Mutating a nanobody against V-type ATP synthase subunit E

The target was subunit E of a V-type ATP synthase from Planctomycetota. Its binding site was largely helical, with hydrophobic patches bordered by lysines.

Target sequence: MDTNQVVQKILNEAQAQAQKIKAQADEKLNALNAETEKELSSFEQETQRLCEKATLESKERILAGARMAALRQETETKRTLLNKVVEKTAQKIKSMNDDEYLNLIEGLIIASVKTGGEELVIGKNEKRINNDFVSRVNQKLGDKGNLRIADEKADIDAGFILRQGKRQTNASLDVMLKVAAQQLEGKLARQLFGQ

Starting nanobody: QVQLQESGGGLVQAGGSLRLSCAASGRAFIILVMGWFRKAPGKEREFVAAIDELEDTIYYADSVKGRFAFSRDNAKNTVYLQMNSLKPEDTAVYYCVALVLILGPGSPGEDPEYWGQGTQVTVSS

In silico complex, binder last:
Amino acid sequence: MDTNQVVQKILNEAQAQAQKIKAQADEKLNALNAETEKELSSFEQETQRLCEKATLESKERILAGARMAALRQETETKRTLLNKVVEKTAQKIKSMNDDEYLNLIEGLIIASVKTGGEELVIGKNEKRINNDFVSRVNQKLGDKGNLRIADEKADIDAGFILRQGKRQTNASLDVMLKVAAQQLEGKLARQLFGQ
Amino acid sequence: QVQLQESGGGLVQAGGSLRLSCAASGRAFIILVMGWFRKAPGKEREFVAAIDELEDTIYYADSVKGRFAFSRDNAKNTVYLQMNSLKPEDTAVYYCVALVLILGPGSPGEDPEYWGQGTQVTVSS
Repeated sequence: MDTNQVVQKILNEAQAQAQKIKAQADEKLNALNAETEKELSSFEQETQRLCEKATLESKERILAGARMAALRQETETKRTLLNKVVEKTAQKIKSMNDDEYLNLIEGLIIASVKTGGEELVIGKNEKRINNDFVSRVNQKLGDKGNLRIADEKADIDAGFILRQGKRQTNASLDVMLKVAAQQLEGKLARQLFGQ
Repeated sequence: QVQLQESGGGLVQAGGSLRLSCAASGRAFIILVMGWFRKAPGKEREFVAAIDELEDTIYYADSVKGRFAFSRDNAKNTVYLQMNSLKPEDTAVYYCVALVLILGPGSPGEDPEYWGQGTQVTVSS
């Protein structure tokens, strides 16, 4: 066996060993890549599940917040409309001429009188309700008509207080407007102006 | 309480005219809104025209704009609806409606919305 045959045998064994090492390295690399892909896929699935859960919870909070905001806005709209009606009605009454105002007051008195001997307590700045007016109301009440304007004045802008003994009927327009506004609550909704 | 009295309905040929009136009567009340609705057979009741008395503003349904004219007499609490260029599709019972504040004893709990009994308007071809 010559030296050349020994060298070739050593080189062939070295090449076989190198191919074996490369094949083992390639197999380990493929296994590592497969394991890495599996781990990435599991992480992506878990991340997507967590994102979907957080998104659903956020949507539910957003929807609940939107429902509460819409409910508040609807309630504020109804309150704003009611306040506007009360304010505008008070302005309309204040802008009445004397005849219109006294016709309104006459109707209120006739509806409120029980005996005809009551006192009419008026506001301290009231100039339209006078003895001539009360005399006309008394004539319409017939035999019952014995109303008089009280010496005592009330702290009211408009309307009157009708009293006899311990009984009082407060027909000040502020009180009457507050009571009338309650009958509009819940019914004043957009139907007045719905188109 | 408050009563609404309509008048002026009837039979008219297409292209003709009618004038409806509605008078509100009662004791110690303030009109907030007053106007007209109509009901045709097989249809829902529909808005025609109304005045917001507090804003002094008149509203019309699109179907009647330019043909109907709304007016009022504040001294009589009466509103009028002048209906011109009438069409068969205007055939309906016309209802007066008012939203009213009743002032005085016994007002709590009363429905502020009042309706007349209606007046028939018939427009023939």

All structures and outcomes here were computed, not measured. Numbering runs sequentially along each chain, without an antibody scheme. Mutated residues belong to the nanobody and their contact partners to the target. Each variant was built on and compared with the current lead, initially the starting nanobody.

1. The first variant changed Glu55 to Trp in CDR2 and Pro108 to Ala in CDR3. Glu55 had formed salt bridges with target Lys84 and Lys88, and Pro108 had rested on Val179. With these mutations, predicted binding improved greatly, giving a new lead. In a shifted pose, Trp55 lay against Lys88, Ala108 met Gln182, and binder Ser107 gained a backbone hydrogen bond to Gln183. Covering lysine's hydrocarbon stem may have been worth more than exposed charge pairs, though neither mutation was tested alone.

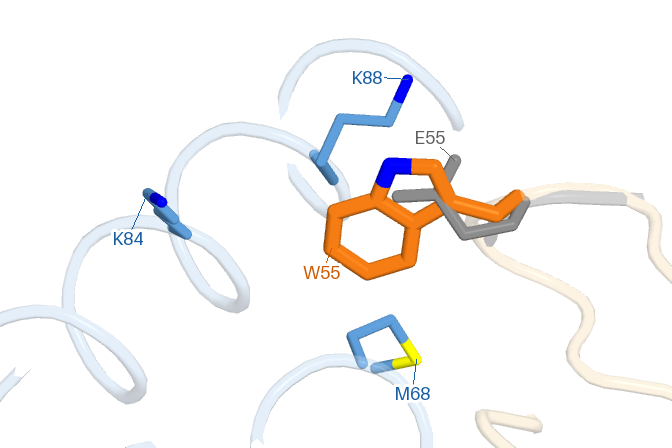
Glu55 to Trp near target Lys84 and Lys88, with the old side chain gray, the new one orange and target residues blue. In every panel, a dashed line is a polar contact in that particular model; the text follows the consensus of the predictions, so the two can differ.

2. Next came Arg27 to Gln (CDR1), with Ile102 to Leu and Glu113 to Asn (CDR3). Arg27 had grazed target Gly107, Ile102 had packed and hydrogen-bonded with Gln183, and Glu113 had paired with Lys187. Modelling placed this variant far below the current lead. Gln27 settled against Gly107, but Leu102 only brushed Ala180 and Asn113 only Gln191. Losing both the hydrogen bond and the salt bridge probably hurt.

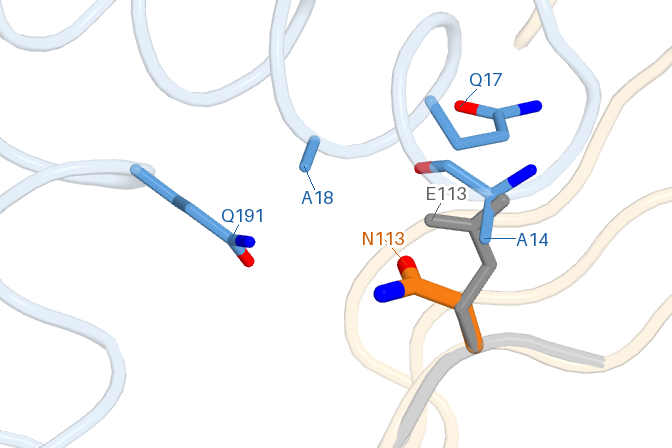
Glu113 to Asn, with target Gln17 and Gln191.

3. This variant changed Leu54 to Ile, Trp55 to Asp and Ala108 to Pro. Leu54 had contacted target Val85 and Lys88, Trp55 Lys88, and Ala108 Gln182. The resulting binder was predicted to bind far less tightly. It could not be placed reliably on the target, so contacts offered no explanation, but an acid near the lysines was evidently not enough.

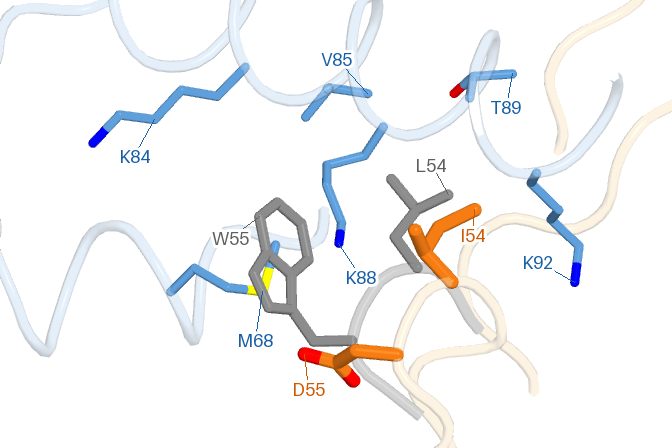
Leu54 to Ile and Trp55 to Asp, overlaid on the lead's pose near target Val85 and Lys88.

4. Consider Leu32 to Ile in CDR1, with Gly104 to Ala and Ser107 to Ala in CDR3. Leu32 had touched target Val85 and Leu184, Gly104 had skimmed Leu108, Met176 and Val179, and Ser107 had bonded to Gln183. Predicted binding improved, and this became the lead. Ile32 and Ala104 made only light contacts, while Ala107 kept the backbone bond, which needed no hydroxyl. The gain may have come from a shift that brought Trp55, Leu103 and Pro105 onto target Val85, Ile93 and Ala171, respectively.

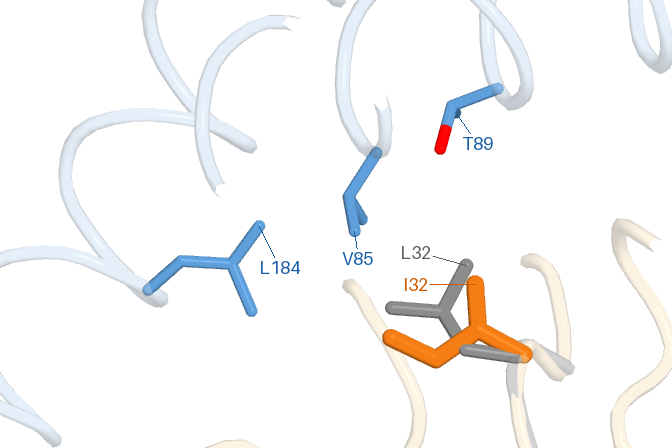
Leu32 to Ile, with target Val85, Thr89 and Leu184.

5. Ile30 to Thr, Leu103 to Ile and Pro105 to Arg followed. Ile30 had lain on target Thr89 and Lys92, Leu103 on Ile93, Leu104 and Met176, and Pro105 on the strand residues Thr169 and Ala171. When these mutations were introduced, computed binding weakened sharply. No dependable pose emerged, leaving the cause uncertain, although all three altered nonpolar side chains that had been well seated.

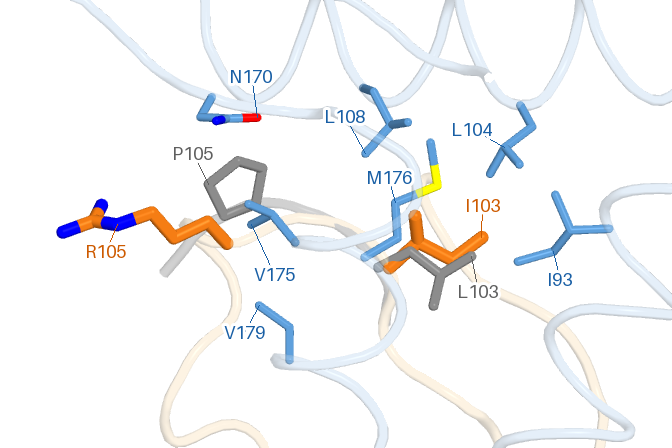
Leu103 to Ile and Pro105 to Arg, overlaid on the lead's pose near target Ile93, Leu104 and Met176.

6. Two CDR1 mutations, Ala28 to Gly and Ile31 to Val, each removed one carbon. Ala28 had sat against target Gly107 and Leu108, while Ile31 had just reached Lys92. The prediction put this variant about level with the current lead, which was retained. Gly28 made looser contacts and Val31 still grazed Lys92, suggesting that neither carbon was essential.

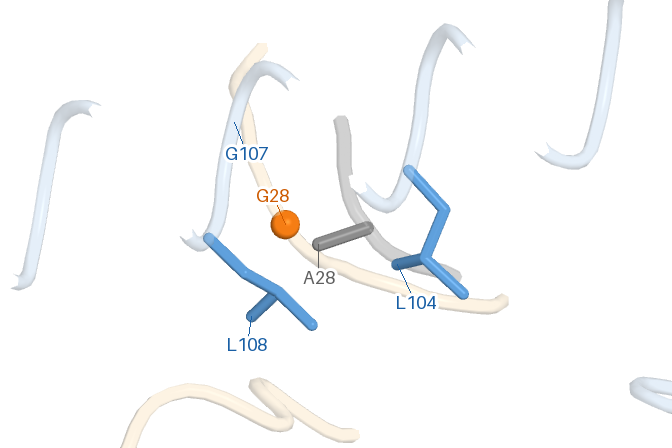
Ala28 to Gly, with target Leu104, Gly107 and Leu108.

7. Here the mutations were Val33 to Gly, Glu53 to Leu and Ala104 to Gly. Val33 had lacked a stable partner, Glu53 had brushed target Lys92, and Ala104 had skimmed Leu108, Ala111 and Val179. The modelled binder appeared to bind less tightly. Gly104 no longer reached Ala111, and binder Leu103 left Ile93. The two glycines may have made the loops too flexible.

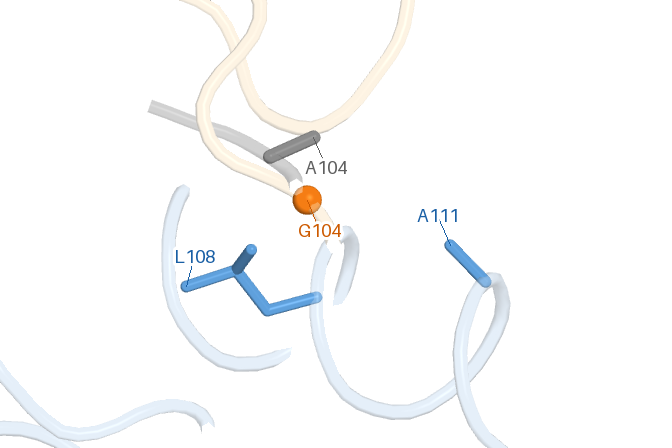
Ala104 to Gly, with target Leu108 and Ala111.

8. Take Leu103 to Phe with Glu113 to Asp. Leu103 had nestled among target Ile93, Leu104 and Met176, while Glu113 had touched Val7 and Leu11 and paired with Lys187. Predicted binding worsened greatly. Asp113 kept the salt bridge, but Phe103 moved onto Leu108 while retaining Met176, and binder Pro105 left the strand. The ring may have been too bulky for leucine's place.

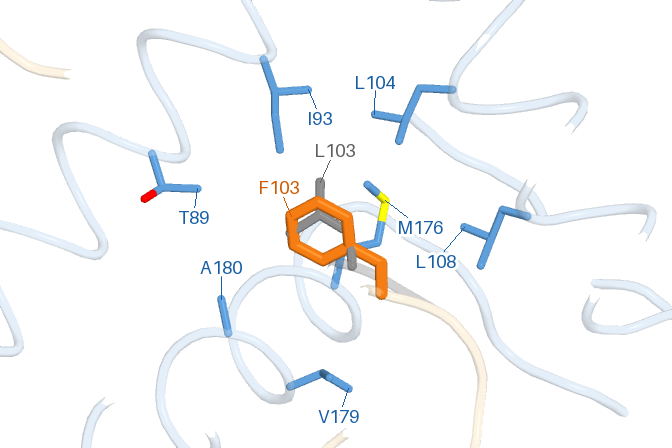
Leu103 to Phe, with target Ile93, Leu104, Leu108 and Met176.

9. This variant combined Arg27 to Phe, Phe29 to Trp and Tyr114 to Glu. Arg27 had rested on target Gly107 and Ile110, Phe29 had grazed Leu104, and Tyr114 had no lasting contact. With these mutations, binding was expected to be much weaker. Phe27 kept only Gly107, and the other two found no steady partner. Binder Leu103 lost Ile93 and Glu110 lost Gln183, hinting at an indirect disturbance of CDR3.

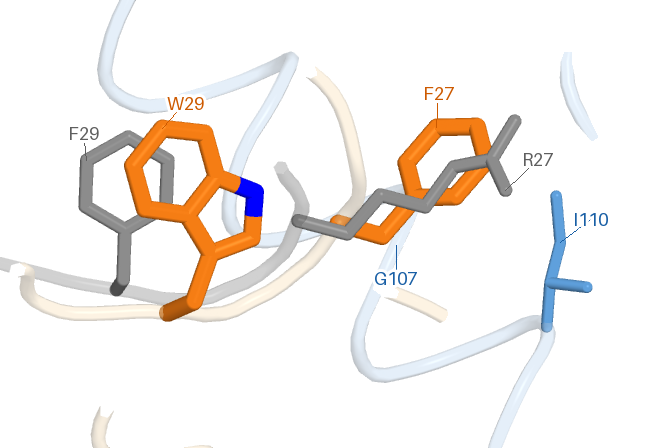
Arg27 to Phe and Phe29 to Trp, with target Gly107 and Ile110.

10. Next were Val33 to Leu, Asp52 to Tyr and Glu53 to Leu. Val33 had no regular partner, while Asp52 and Glu53 had only brushed target Lys22 and Lys92, respectively. Modelling placed the variant above the current lead, and it was carried forward. Leu33 lightly touched Phe193, Tyr52 grazed Leu81, and Leu53 had no steady contact. The benefit was perhaps indirect: binder Ile32 now packed against Val85 and Leu184, and Trp55 reached Leu81, although some CDR3 contacts were lost.

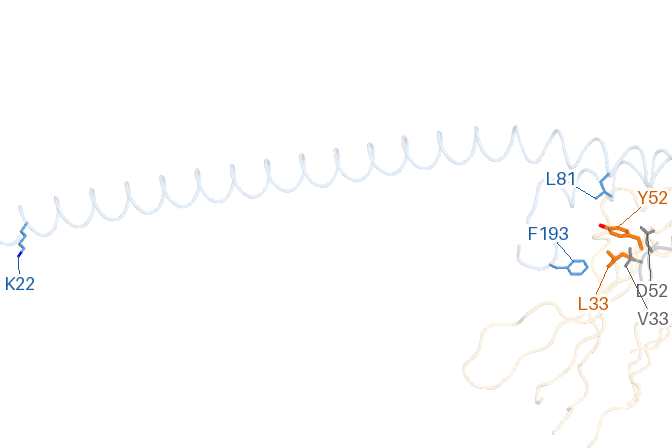
Asp52 to Tyr and Val33 to Leu, with target Lys22, Leu81 and Phe193.

11. Three CDR3 mutations followed: Leu101 to Gln, Ile102 to Thr and Glu110 to Thr. Leu101 had contacted target Ala180, Ile102 had bonded to Gln183, and Glu110 had leaned on that same glutamine. Computed binding was far weaker. Gln101 hydrogen-bonded to Thr89 and both threonines made backbone bonds to Gln183, though binder Ala107 lost its own. The new bonds may not have repaid the cost of burying a polar amide beside Ala180 and Leu184.

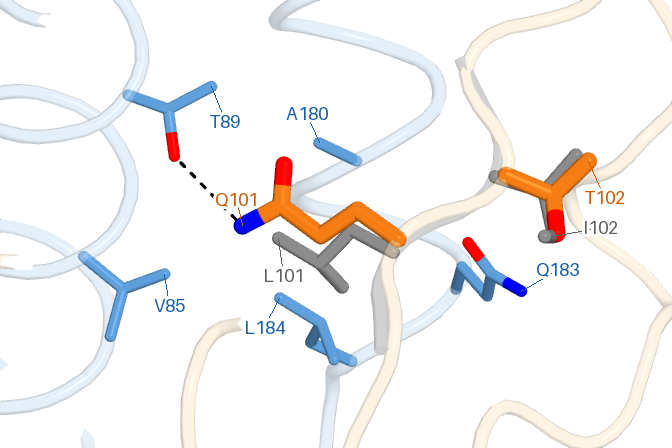
Leu101 to Gln and Ile102 to Thr, with target Thr89, Ala180, Gln183 and Leu184.

12. Consider Leu54 to Ile, Ala107 to Asn and Ala108 to Pro. Leu54 had covered target Val85 and Lys88, Ala107 had bonded to Gln183, and Ala108 had touched Gln182. Predicted binding fell steeply. Ile54 and Pro108 kept the same partners, but Asn107 lost the bond and binder Glu110 also left Gln183. A larger residue beside a rigid proline may have reshaped the loop.

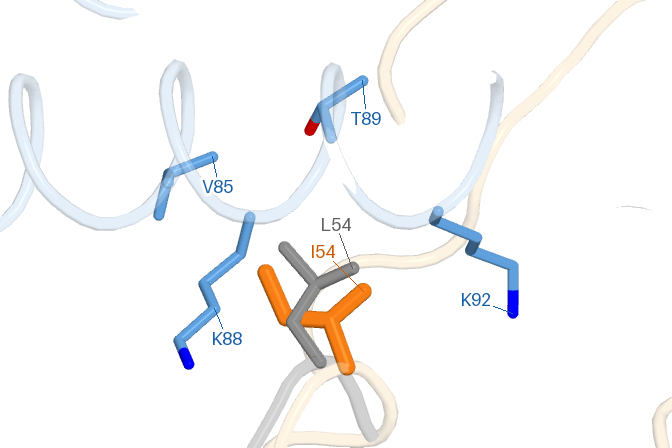
Leu54 to Ile, with target Val85 and Lys88.

13. This variant changed Ile32 to Phe, Ile102 to Val and Asp111 to Arg. Ile32 had contacted target Val85 and Leu184, Ile102 had bonded to Gln183, and Asp111 had formed salt bridges with Lys187 and Arg190. When these mutations were introduced, modelled binding weakened greatly. Phe32 and Val102 preserved their contacts, but Arg111 lost both bridges and sat near Arg190, making charge repulsion a likely contributor.

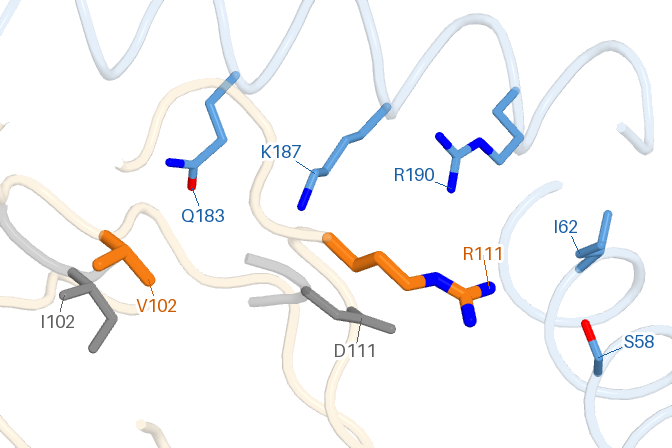
Asp111 to Arg and Ile102 to Val, with target Gln183, Lys187 and Arg190.

14. Leu103 to Gln came with Ala107 to Thr and Pro112 to Ala. Leu103 had lain on target Leu104 and Met176, Ala107 had bonded to Gln183, and Pro112 had rested on Lys187. The prediction put this variant far below the current lead. Without a trustworthy pose the cause stayed open, though a polar glutamine would be expected to suit that hydrophobic patch poorly.

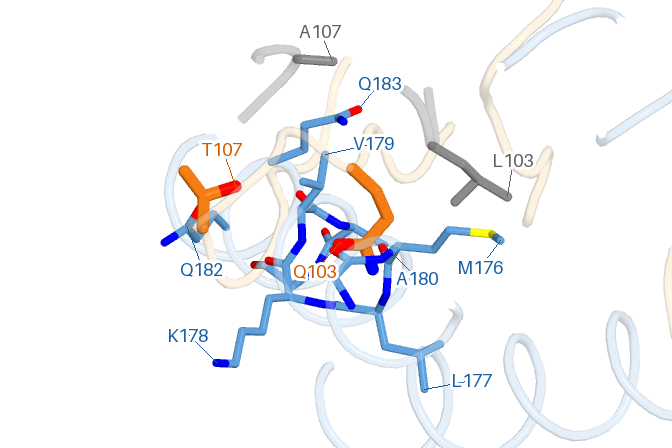
Leu103 to Gln and Ala107 to Thr, overlaid on the lead's pose near target Met176 and Gln183.

15. Another variant changed Leu99 to Val, Ile102 to Arg and Glu110 to His. Leu99 had spanned target Leu192 and Phe193, while Ile102 and Glu110 had engaged Gln183. The binder was predicted to bind less tightly. Arg102 kept the backbone bond, but Val99 reached only Leu192, His110 had no steady partner, and binder Ala107 lost its bond to Gln183. Shorter reach and a looser hold on Gln183 plausibly both contributed.

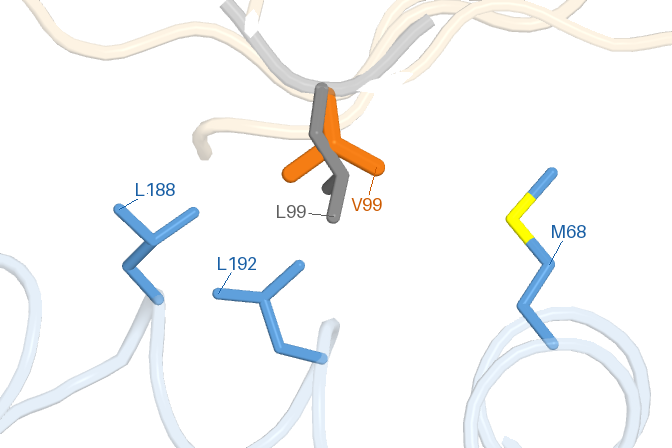
Leu99 to Val, with target Leu188 and Leu192.

Variant 10 was the best overall, with a confidently modelled interface and far better predicted binding than the start. It carried Leu32 to Ile, Val33 to Leu, Asp52 to Tyr, Glu53 to Leu, Glu55 to Trp, Gly104 to Ala, Ser107 to Ala and Pro108 to Ala.

Final nanobody: QVQLQESGGGLVQAGGSLRLSCAASGRAFIIILMGWFRKAPGKEREFVAAIYLLWDTIYYADSVKGRFAFSRDNAKNTVYLQMNSLKPEDTAVYYCVALVLILAPGAAGEDPEYWGQGTQVTVSS

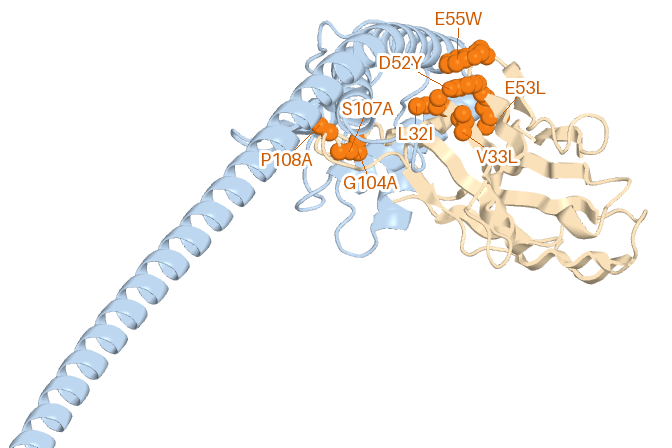
The final complex, with the target pale blue, the nanobody pale orange and mutated side chains as orange spheres.

Because mutations came in groups, single-position preferences remained inferences. The predictions favored nonpolar cover of the target helix from Leu81 to Lys92, supplied by binder Ile30, Ile32, Leu54 and Trp55. They also favored leucines at binder positions 99, 101 and 103, facing target Leu192 and Phe193, Ala180, and Leu104 and Met176, respectively. Binder Pro105 covered the strand, while framework Phe37 and Trp115 helped enclose target Phe193.

On the polar side, the predictions favored backbone hydrogen bonds to target Gln183 from binder Ile102 and a small residue at 107, with Glu110 packed alongside. Acidic binder residues suited target Lys187 and Arg190, with Asp111 bridging both and Glu113 pairing with Lys187. Binder positions 28 and 31 tolerated trimming. The changes to avoid, on these predictions, were replacing Leu103, making position 101 polar, enlarging residue 107, restoring proline at 108 and putting positive charge at 111.